Target, the major capsid protein from Gammaproteobacteria (possibly a single domain of it): VNLGSGAGGANIDLTTATQEQLAAFFTTGAFGQTARNNKVDAYDVLWVSPEIWGNMNRPATVAIGGGTILSGGTVLQLITPFIPAREVRQTFALSGNEFLGYQR

Starting design, a 75-residue minibinder: DEEILKIAERILASLRKDGKIDKKNDIPHLNITRIDDDKFTVRVDVNGKGVLIAKVPGYTVTSDEAKPTATITKQ

Predicted structure:
Amino acid sequence: VNLGSGAGGANIDLTTATQEQLAAFFTTGAFGQTARNNKVDAYDVLWVSPEIWGNMNRPATVAIGGGTILSGGTVLQLITPFIPAREVRQTFALSGNEFLGYQR
Amino acid sequence: DEEILKIAERILASLRKDGKIDKKNDIPHLNITRIDDDKFTVRVDVNGKGVLIAKVPGYTVTSDEAKPTATITKQ
């Protein structure tokens, strides 16, 4: 079983990652895979650093024909339903690429 | 919630001191679950690989060397 190898892209700089990289990382990538490996259906809170929070809250885009347009929401709003966490919050207790999944 | 953030800060500080995370692109993923009023389980993955937690100031750490999961109890 390739559970450890499913963390490809675990070294992505989340503070500058693209919309697609953030979506992949927090849903099917390293974060989502860790949740599945720990048998967590959903964390209660995903805490992210202010730097990740800022990147997540930039305007989201959607592809149309040969170009892109703004979707009218943030990247976080677009991906939140698919993240295995009930809530995403920022905290100054974390910095850079740090994040925390917390389960009560 | 504030206690959980303090625990996370102390874990990260300990790992930085031990050299387990020290690059801008190191991505520590902390997983904390409360199991009692003063007891938590903690797992830390750095760049997709679990790391052992040896010390958390203010807490007693019980860990299994074969697993990247530790039990921490408030002193």

Major capsid proteins are the building blocks of viral shells. The site on this one centres on a target strand, E98 to Q103, with the loop A93 to N97 leading into it. Nearby lie the aromatic residues Y43 and W47, and a helix carrying T34 and N38.

How does the starting design sit there? Its first strand, residues 28 to 34, runs alongside the target strand and pairs with it backbone to backbone. Its first helix lies across W47, T91, A93, E98 and Y102, where the binder's R16 forms a salt bridge with the target's E98. Everything here, structures and verdicts on binding alike, is computed; no experiment stands behind it.

Each mutant below is compared with the parent sequence, meaning the best design so far. Try to answer before reading on.

## Trial 1: P28L and R34M

Both replacements fall in the binder's first strand. P28 rests against the target's E98 and pairs through its backbone with F99; R34 pairs with Q103. True or false: P28L with R34M strengthens predicted binding to the target?

Result: False; predicted binding is essentially unchanged, and the parent sequence stays. L28 adds backbone pairing with N97, and M34 lies against Y102 and R104. The extra contacts bring no predicted gain, and the contacts do not say why.

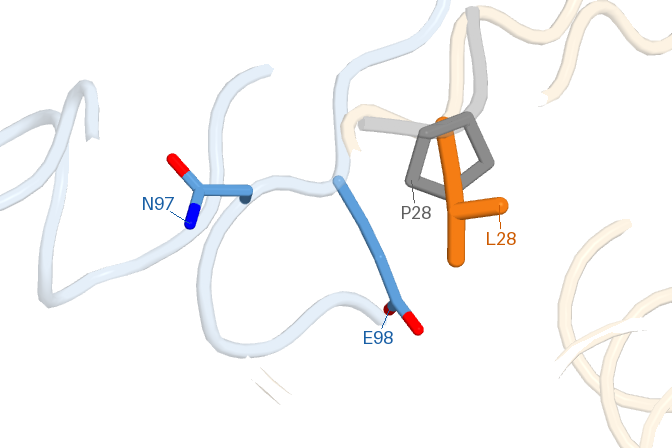
P28L beside target residues N97 and E98, with the old side chain in gray, the new one in orange and the target in blue. Here and below, any dashes link polar atoms that lie close in one sampled model; the text follows the consensus of the predictions, so the two can differ.

## Trial 2: I4H

I4 sits in the binder's first helix, with its side chain against the target's Y102. Is the I4H mutant predicted to strengthen or weaken binding?

Result: Predicted to strengthen it, by a large margin, so H4 joins the parent sequence. H4 still touches Y102, and now also packs against W47 and hydrogen-bonds to it. A likely reason is that histidine is both aromatic and polar, so it can stack near aromatic neighbours and hydrogen-bond as well, which isoleucine's side chain cannot.

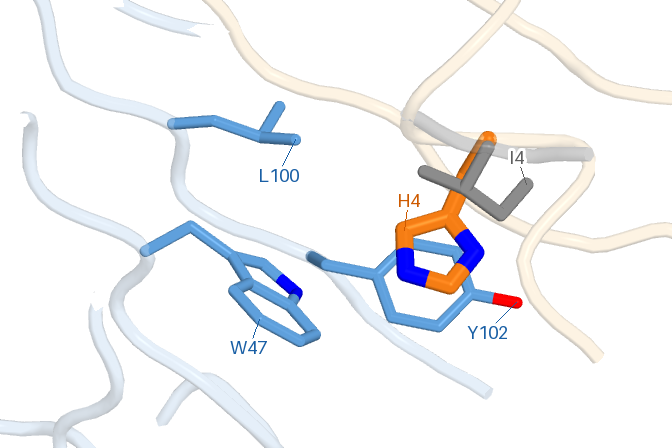
I4H beside target residues W47, L100 and Y102.

## Trial 3: L30I

L30 is in the middle of the binder's first strand. Its side chain covers the target's L100, and its backbone pairs with G101. Would you be able to tell whether L30I damages the predicted interface?

Result: Yes, predicted binding suffers badly, and L30 is kept. Yet I30 still covers L100 and pairs with both F99 and G101. Elsewhere, the binder's N31 loses a hydrogen bond to N38 and R34 loses its packing on Y102. Leucine and isoleucine match in size and polarity, so the contacts at position 30 do not explain the drop.

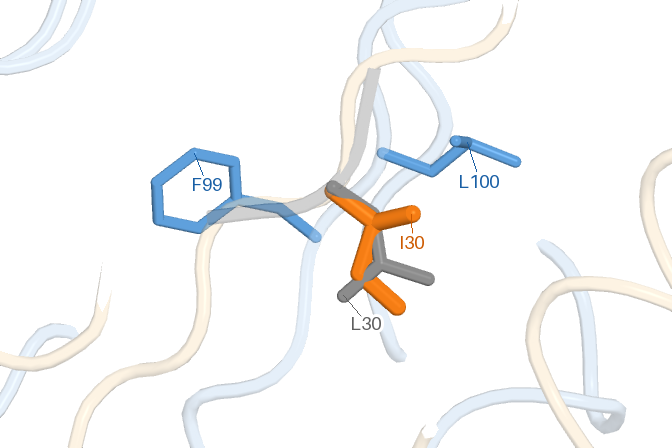
L30I beside target residues F99 and L100.

## Trial 4: H29N

H29, next door in the strand, hydrogen-bonds to the target's T34 and packs on F99. Does H29N impair predicted binding?

Result: Yes, predicted binding is heavily impaired, and H29 stays. N29 makes no lasting contact with the target, and two contacts elsewhere go too: E9 with A93, and N31 with N38. Asparagine is smaller than histidine and not aromatic, which probably leaves F99 less well covered.

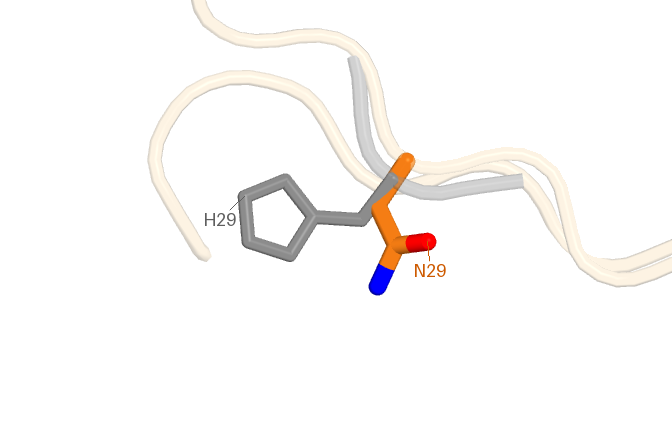
H29N, with the old binder laid onto the new pose; no target residue is close enough to be drawn.

## Trial 5: K24Y and P28I

K24, in the loop before the strand, has no lasting target contact in the parent sequence. P28 now only grazes E98 and F99. True or false: K24Y with P28I strengthens predicted binding?

Result: True, predicted binding improves, and both replacements are carried forward. Y24 makes light contact with E51 and N97, while I28 packs on E98 and pairs through its backbone with N97 and F99. The firmer hold at 28 may help, but P28L made similar pairings without a gain, so the credit cannot be assigned to either replacement.

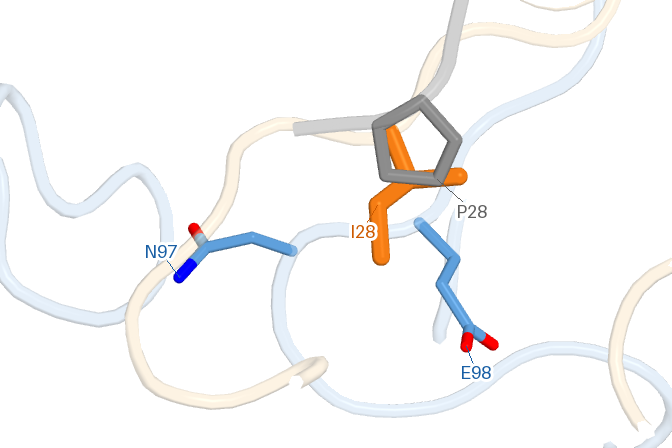
P28I beside target residues N97 and E98.

## Trial 6: K23P and L30I

K23, in the loop, hydrogen-bonds to the target's S95, packs on S95 and E98, and pairs through its backbone with N97. L30 covers L100 and pairs with F99 and G101. Is this double mutant predicted to strengthen or weaken binding?

Result: Neither; predicted binding stays about the same, and the parent sequence is unchanged. P23 keeps the N97 pairing and the E98 contact but gives up S95, probably because proline has no polar side chain to offer. I30 repeats the contacts of L30.

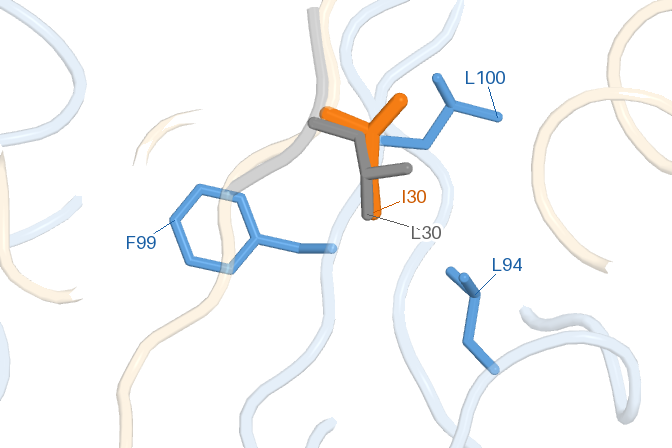
L30I beside target residues L94, F99 and L100.

## Trial 7: H29N

The same replacement returns, now with Y24 and I28 in place. Here H29 packs on the target's F31, T34 and F99. Would you be able to tell whether H29N damages the predicted interface?

Result: Yes, predicted binding plainly suffers, and H29 remains. N29 hydrogen-bonds to T34 and touches F99, but no longer reaches F31. As before, the smaller, non-aromatic side chain likely covers less of this pocket.

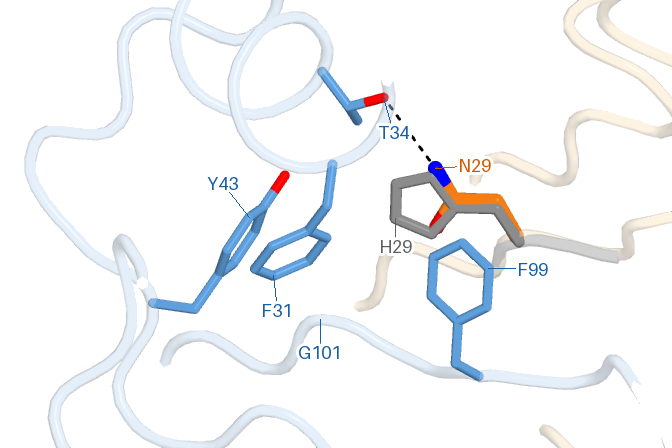
H29N beside target residues F31, T34, Y43, F99 and G101.

## Trial 8: H29V and I32V

H29 touches F31, T34 and F99. I32, further along the strand, packs on L100 and Y102 while its backbone pairs with G101 and Q103. Does the H29V and I32V mutant impair predicted binding?

Result: Yes, predicted binding is severely impaired, and neither replacement is kept. V29 loses F31, V32 loses Y102, and the binder's H4 lets go of W47. Valine is smaller than either residue it replaces, so thinner packing is a likely cause, though the two positions cannot be separated.

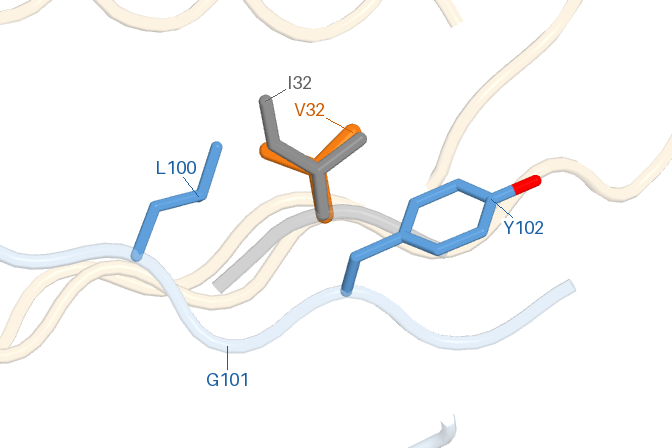
I32V beside target residues L100, G101 and Y102.

## Trial 9: L30I

Now L30I comes alone in the current parent sequence, where L30 covers L100 and pairs with F99 and G101. True or false: L30I strengthens predicted binding?

Result: False; predicted binding gets plainly weaker, and L30 stays. I30 makes the same contacts, and new hydrogen bonds even appear elsewhere, from H29 to Y43 and from R43 to N38. Once more the contacts leave the loss unexplained.

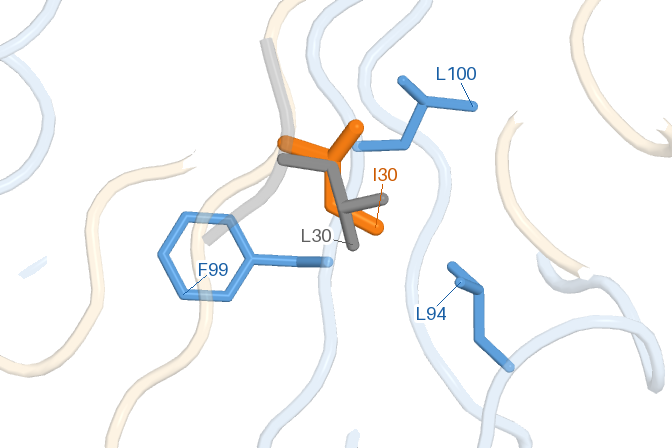
L30I beside target residues L94, F99 and L100.

## Trial 10: L12W, I28T and K49A

L12, in the helix, packs on the target's E98. I28 packs on E98 and pairs with N97 and F99. K49, in a distant loop, has no lasting contact. Is this triple mutant predicted to strengthen or weaken binding?

Result: Predicted to weaken it, by a large margin; the parent sequence stands. W12 spreads over L94, E98, F99 and L100, yet T28 only brushes N97, E98 and F99. A49 still touches nothing. The smaller, more polar threonine may loosen the strand's start, but the bulky tryptophan could equally be at fault.

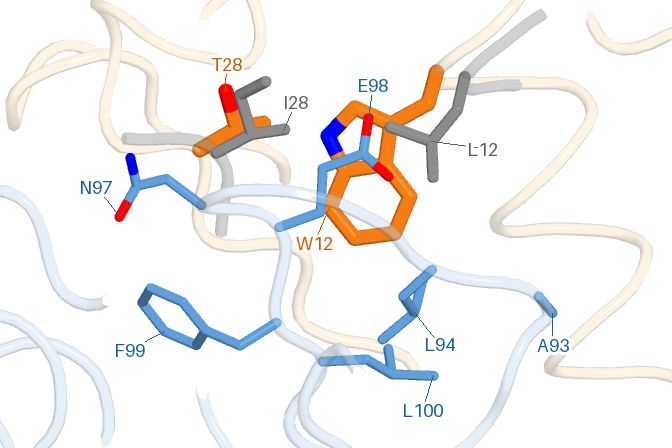
L12W and I28T beside target residues A93, L94, N97, E98, F99 and L100.

## Trial 11: I21Y and I32S

I21, in a loop, grazes the target's E98. I32 packs on L100 and Y102 and pairs with G101 and Q103. Would you be able to tell whether I21Y with I32S damages the predicted interface?

Result: Yes, predicted binding suffers heavily, and both old residues stay. Y21 gains a hydrogen bond to E98. S32 keeps its backbone pairing but loses L100 and Y102, and R34 loses Y102 and R104. Serine is small and polar, a likely poor match for that greasy patch, though the pair was not split.

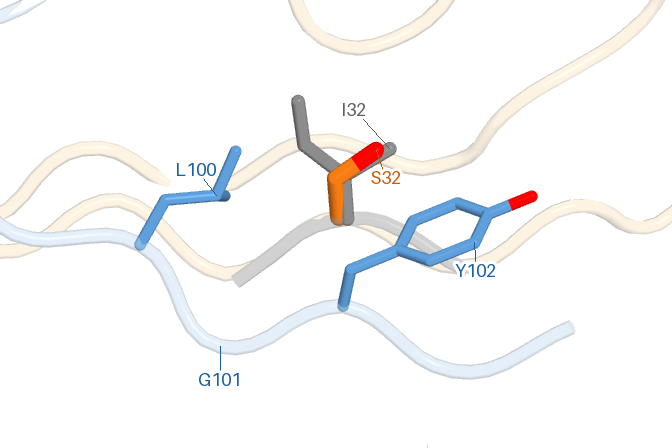
I32S beside target residues L100, G101 and Y102.

## Trial 12: H4I, H29P and L30I

H4 packs on W47 and Y102 and hydrogen-bonds to W47. H29 touches F31, T34 and F99; L30 covers L100 and pairs with F99 and G101. Does this triple mutant impair predicted binding?

Result: Yes, predicted binding is severely impaired, and nothing is carried forward. I4 loses W47, P29 keeps only F99, and I30 holds its contacts. The binder's D1 gains W47 and a salt bridge with R89, without rescuing the design. Lost aromatic contacts at 4 and 29 may both contribute; the trial cannot apportion them.

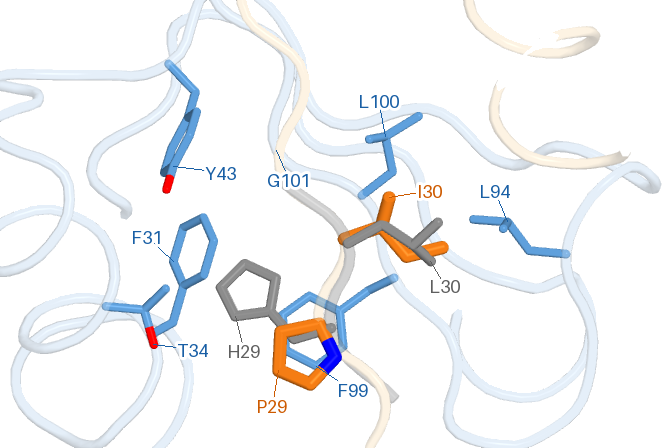
L30I and H29P beside target residues F31, T34, Y43, L94, F99, L100 and G101.

## Trial 13: I21Q and I32K

The same two positions as in trial 11 change again: I21 grazes E98, and I32 covers L100 and Y102 while pairing with G101 and Q103. True or false: I21Q with I32K strengthens predicted binding?

Result: False; predicted binding gets much weaker, and the parent sequence stays. The prediction does not settle on a way for this mutant to dock, so there are no new contacts to describe. A charged lysine against L100 and Y102 is a plausible culprit, with I21Q not ruled out.

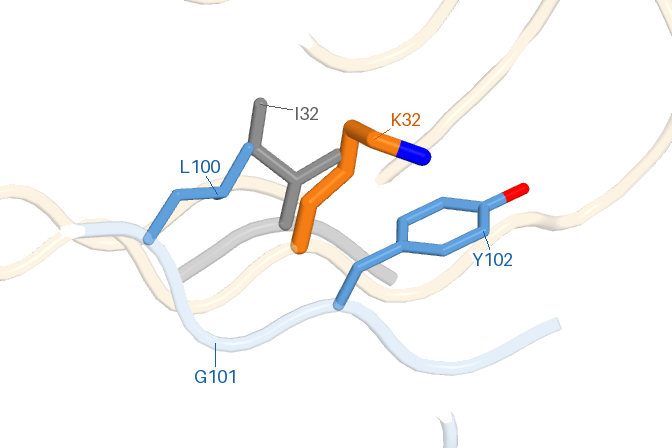
I32K laid onto the earlier design's pose, beside target residues L100, G101 and Y102.

## Trial 14: H29F

H29 packs on F31, T34 and F99. Is the H29F mutant predicted to strengthen or weaken binding?

Result: Neither; predicted binding stays about the same, and H29 is retained. F29 keeps all three contacts and adds Y43. Phenylalanine is also aromatic and of similar breadth, which probably explains why the swap is tolerated.

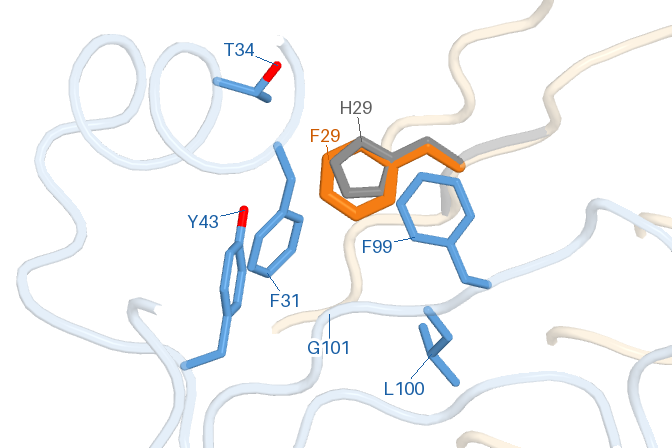
H29F beside target residues F31, T34, Y43, F99, L100 and G101.

## Trial 15: K23F

K23 hydrogen-bonds to S95, packs on S95 and E98, and pairs through its backbone with N97. Would you be able to tell whether K23F damages the predicted interface?

Result: Yes, predicted binding suffers greatly, and K23 stays. No reliable docked arrangement emerges, so its contacts cannot be read. Phenylalanine is bulky and lacks the positive charge that suits E98, which may be part of the trouble.

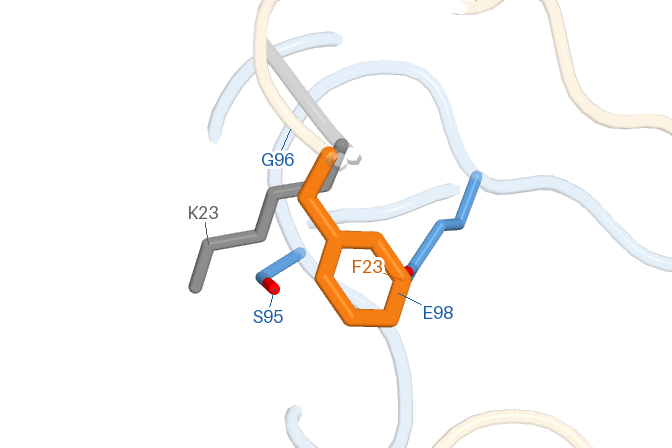
K23F laid onto the earlier design's pose, beside target residues S95, G96 and E98.

## Trial 16: A8W, I27T and I32F

A8, in the helix, lightly touches L100. I27, just before the strand, packs on I12, F25 and F99. I32 covers L100 and Y102 and pairs with G101 and Q103. Does this triple mutant impair predicted binding?

Result: Yes, predicted binding is drastically impaired, and the parent sequence is kept. Again the model finds no trustworthy placement on the target. Two much larger side chains and a more polar one at 27 could each disturb the fit; which matters most is unknown.

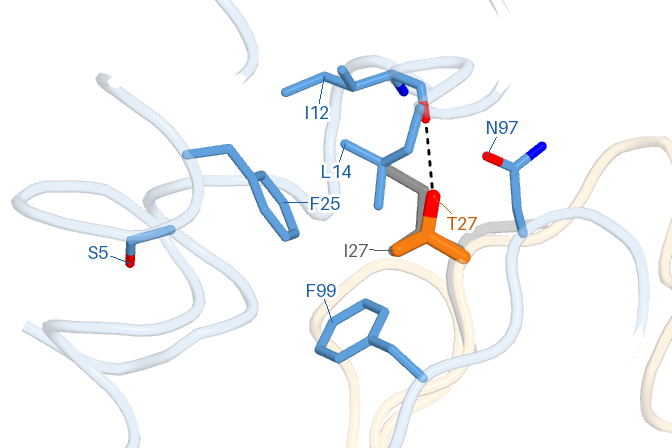
I27T beside target residues S5, I12, L14, F25, N97 and F99.

## Trial 17: E2P, K23P and H29N

E2, near the start of the binder, grazes W47 and R89. K23 holds S95, E98 and N97, and H29 packs on F31, T34 and F99. True or false: this triple mutant strengthens predicted binding?

Result: True, predicted binding improves, and all three replacements join the parent sequence. P2 touches nothing lasting, P23 keeps N97 and E98 but not S95, N29 keeps only F99, and R34 loses R104. With contacts mostly lost, they do not explain the gain, and no single replacement can claim it.

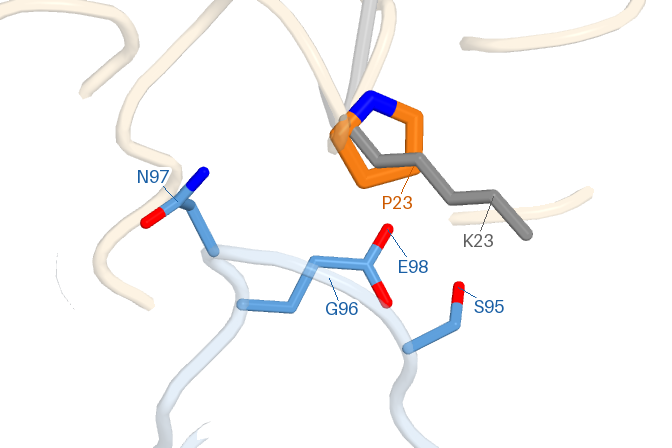
K23P beside target residues S95, G96, N97 and E98.

## Trial 18: I28V

I28 packs on E98 and pairs through its backbone with N97 and F99. Is the I28V mutant predicted to strengthen or weaken binding?

Result: Neither; predicted binding stays about the same, and I28 is kept. V28 repeats every one of those contacts. The two side chains are both hydrophobic and close in size, which likely accounts for the tie.

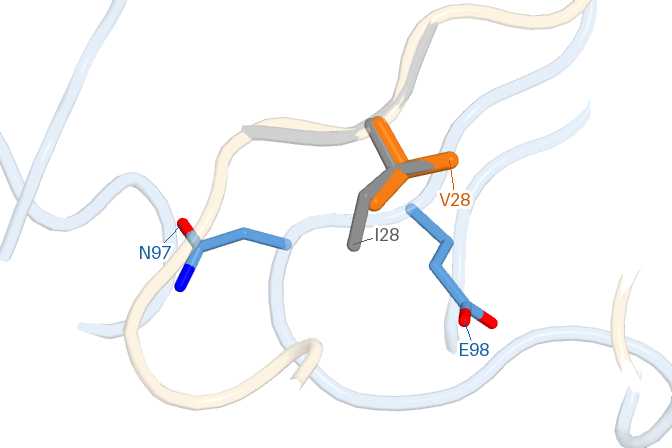
I28V beside target residues N97 and E98.

## The best design and what the target wants

The best design is the parent sequence left by trial 17, with E2P, I4H, K23P, K24Y, P28I and H29N. It is predicted to bind far better than the starting design: DPEHLKIAERILASLRKDGKIDPYNDIINLNITRIDDDKFTVRVDVNGKGVLIAKVPGYTVTSDEAKPTATITKQ

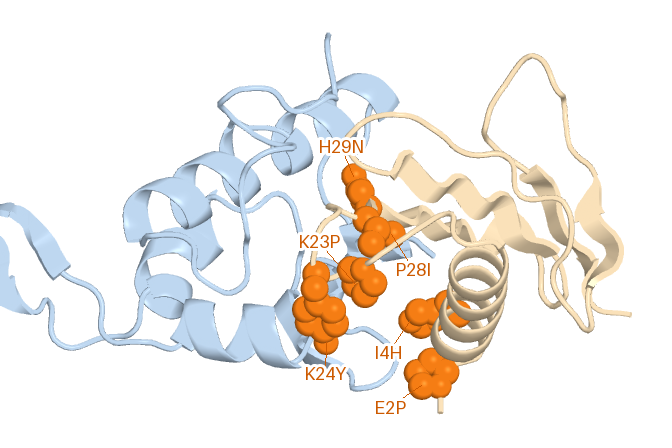
The whole complex, target in pale blue and binder in pale orange, with the side chains that differ from the start as orange spheres.

What do the predictions favor here? First, a binder strand paired with the target's F99 to Q103, with hydrophobic side chains where it meets L100 and Y102. At 32, isoleucine is the safe choice: valine, serine, lysine and phenylalanine all appear in badly weakened mutants, though always with other changes. At 30, leucine is favored over isoleucine, which loses twice on its own; it breaks even beside K23P, for reasons the contacts do not show. At 28, isoleucine and valine do equally well, while threonine appears only in a failed triple.

Second, an aromatic side chain that can also hydrogen-bond, facing W47 and Y102. Histidine at 4 is the clearest single gain.

Third, care around F31, T34 and F99. At 29, histidine and phenylalanine are interchangeable, and asparagine alone weakens predicted binding. Asparagine is accepted only alongside E2P and K23P, so it is not a lesson to copy by itself.

Fourth, a loop that stays close to N97 and E98. Lysine or proline at 23 keeps those contacts; phenylalanine is one to avoid. Tyrosine at 24 ends up hydrogen-bonded to E51 and resting on G96, a promising contact whose own worth was never isolated.

Some contacts were never tested by replacement, among them L5 against W47 and T91, R16 with E98, and N31 with Y43. They persist from the starting design to the best one, so keeping them is the cautious choice.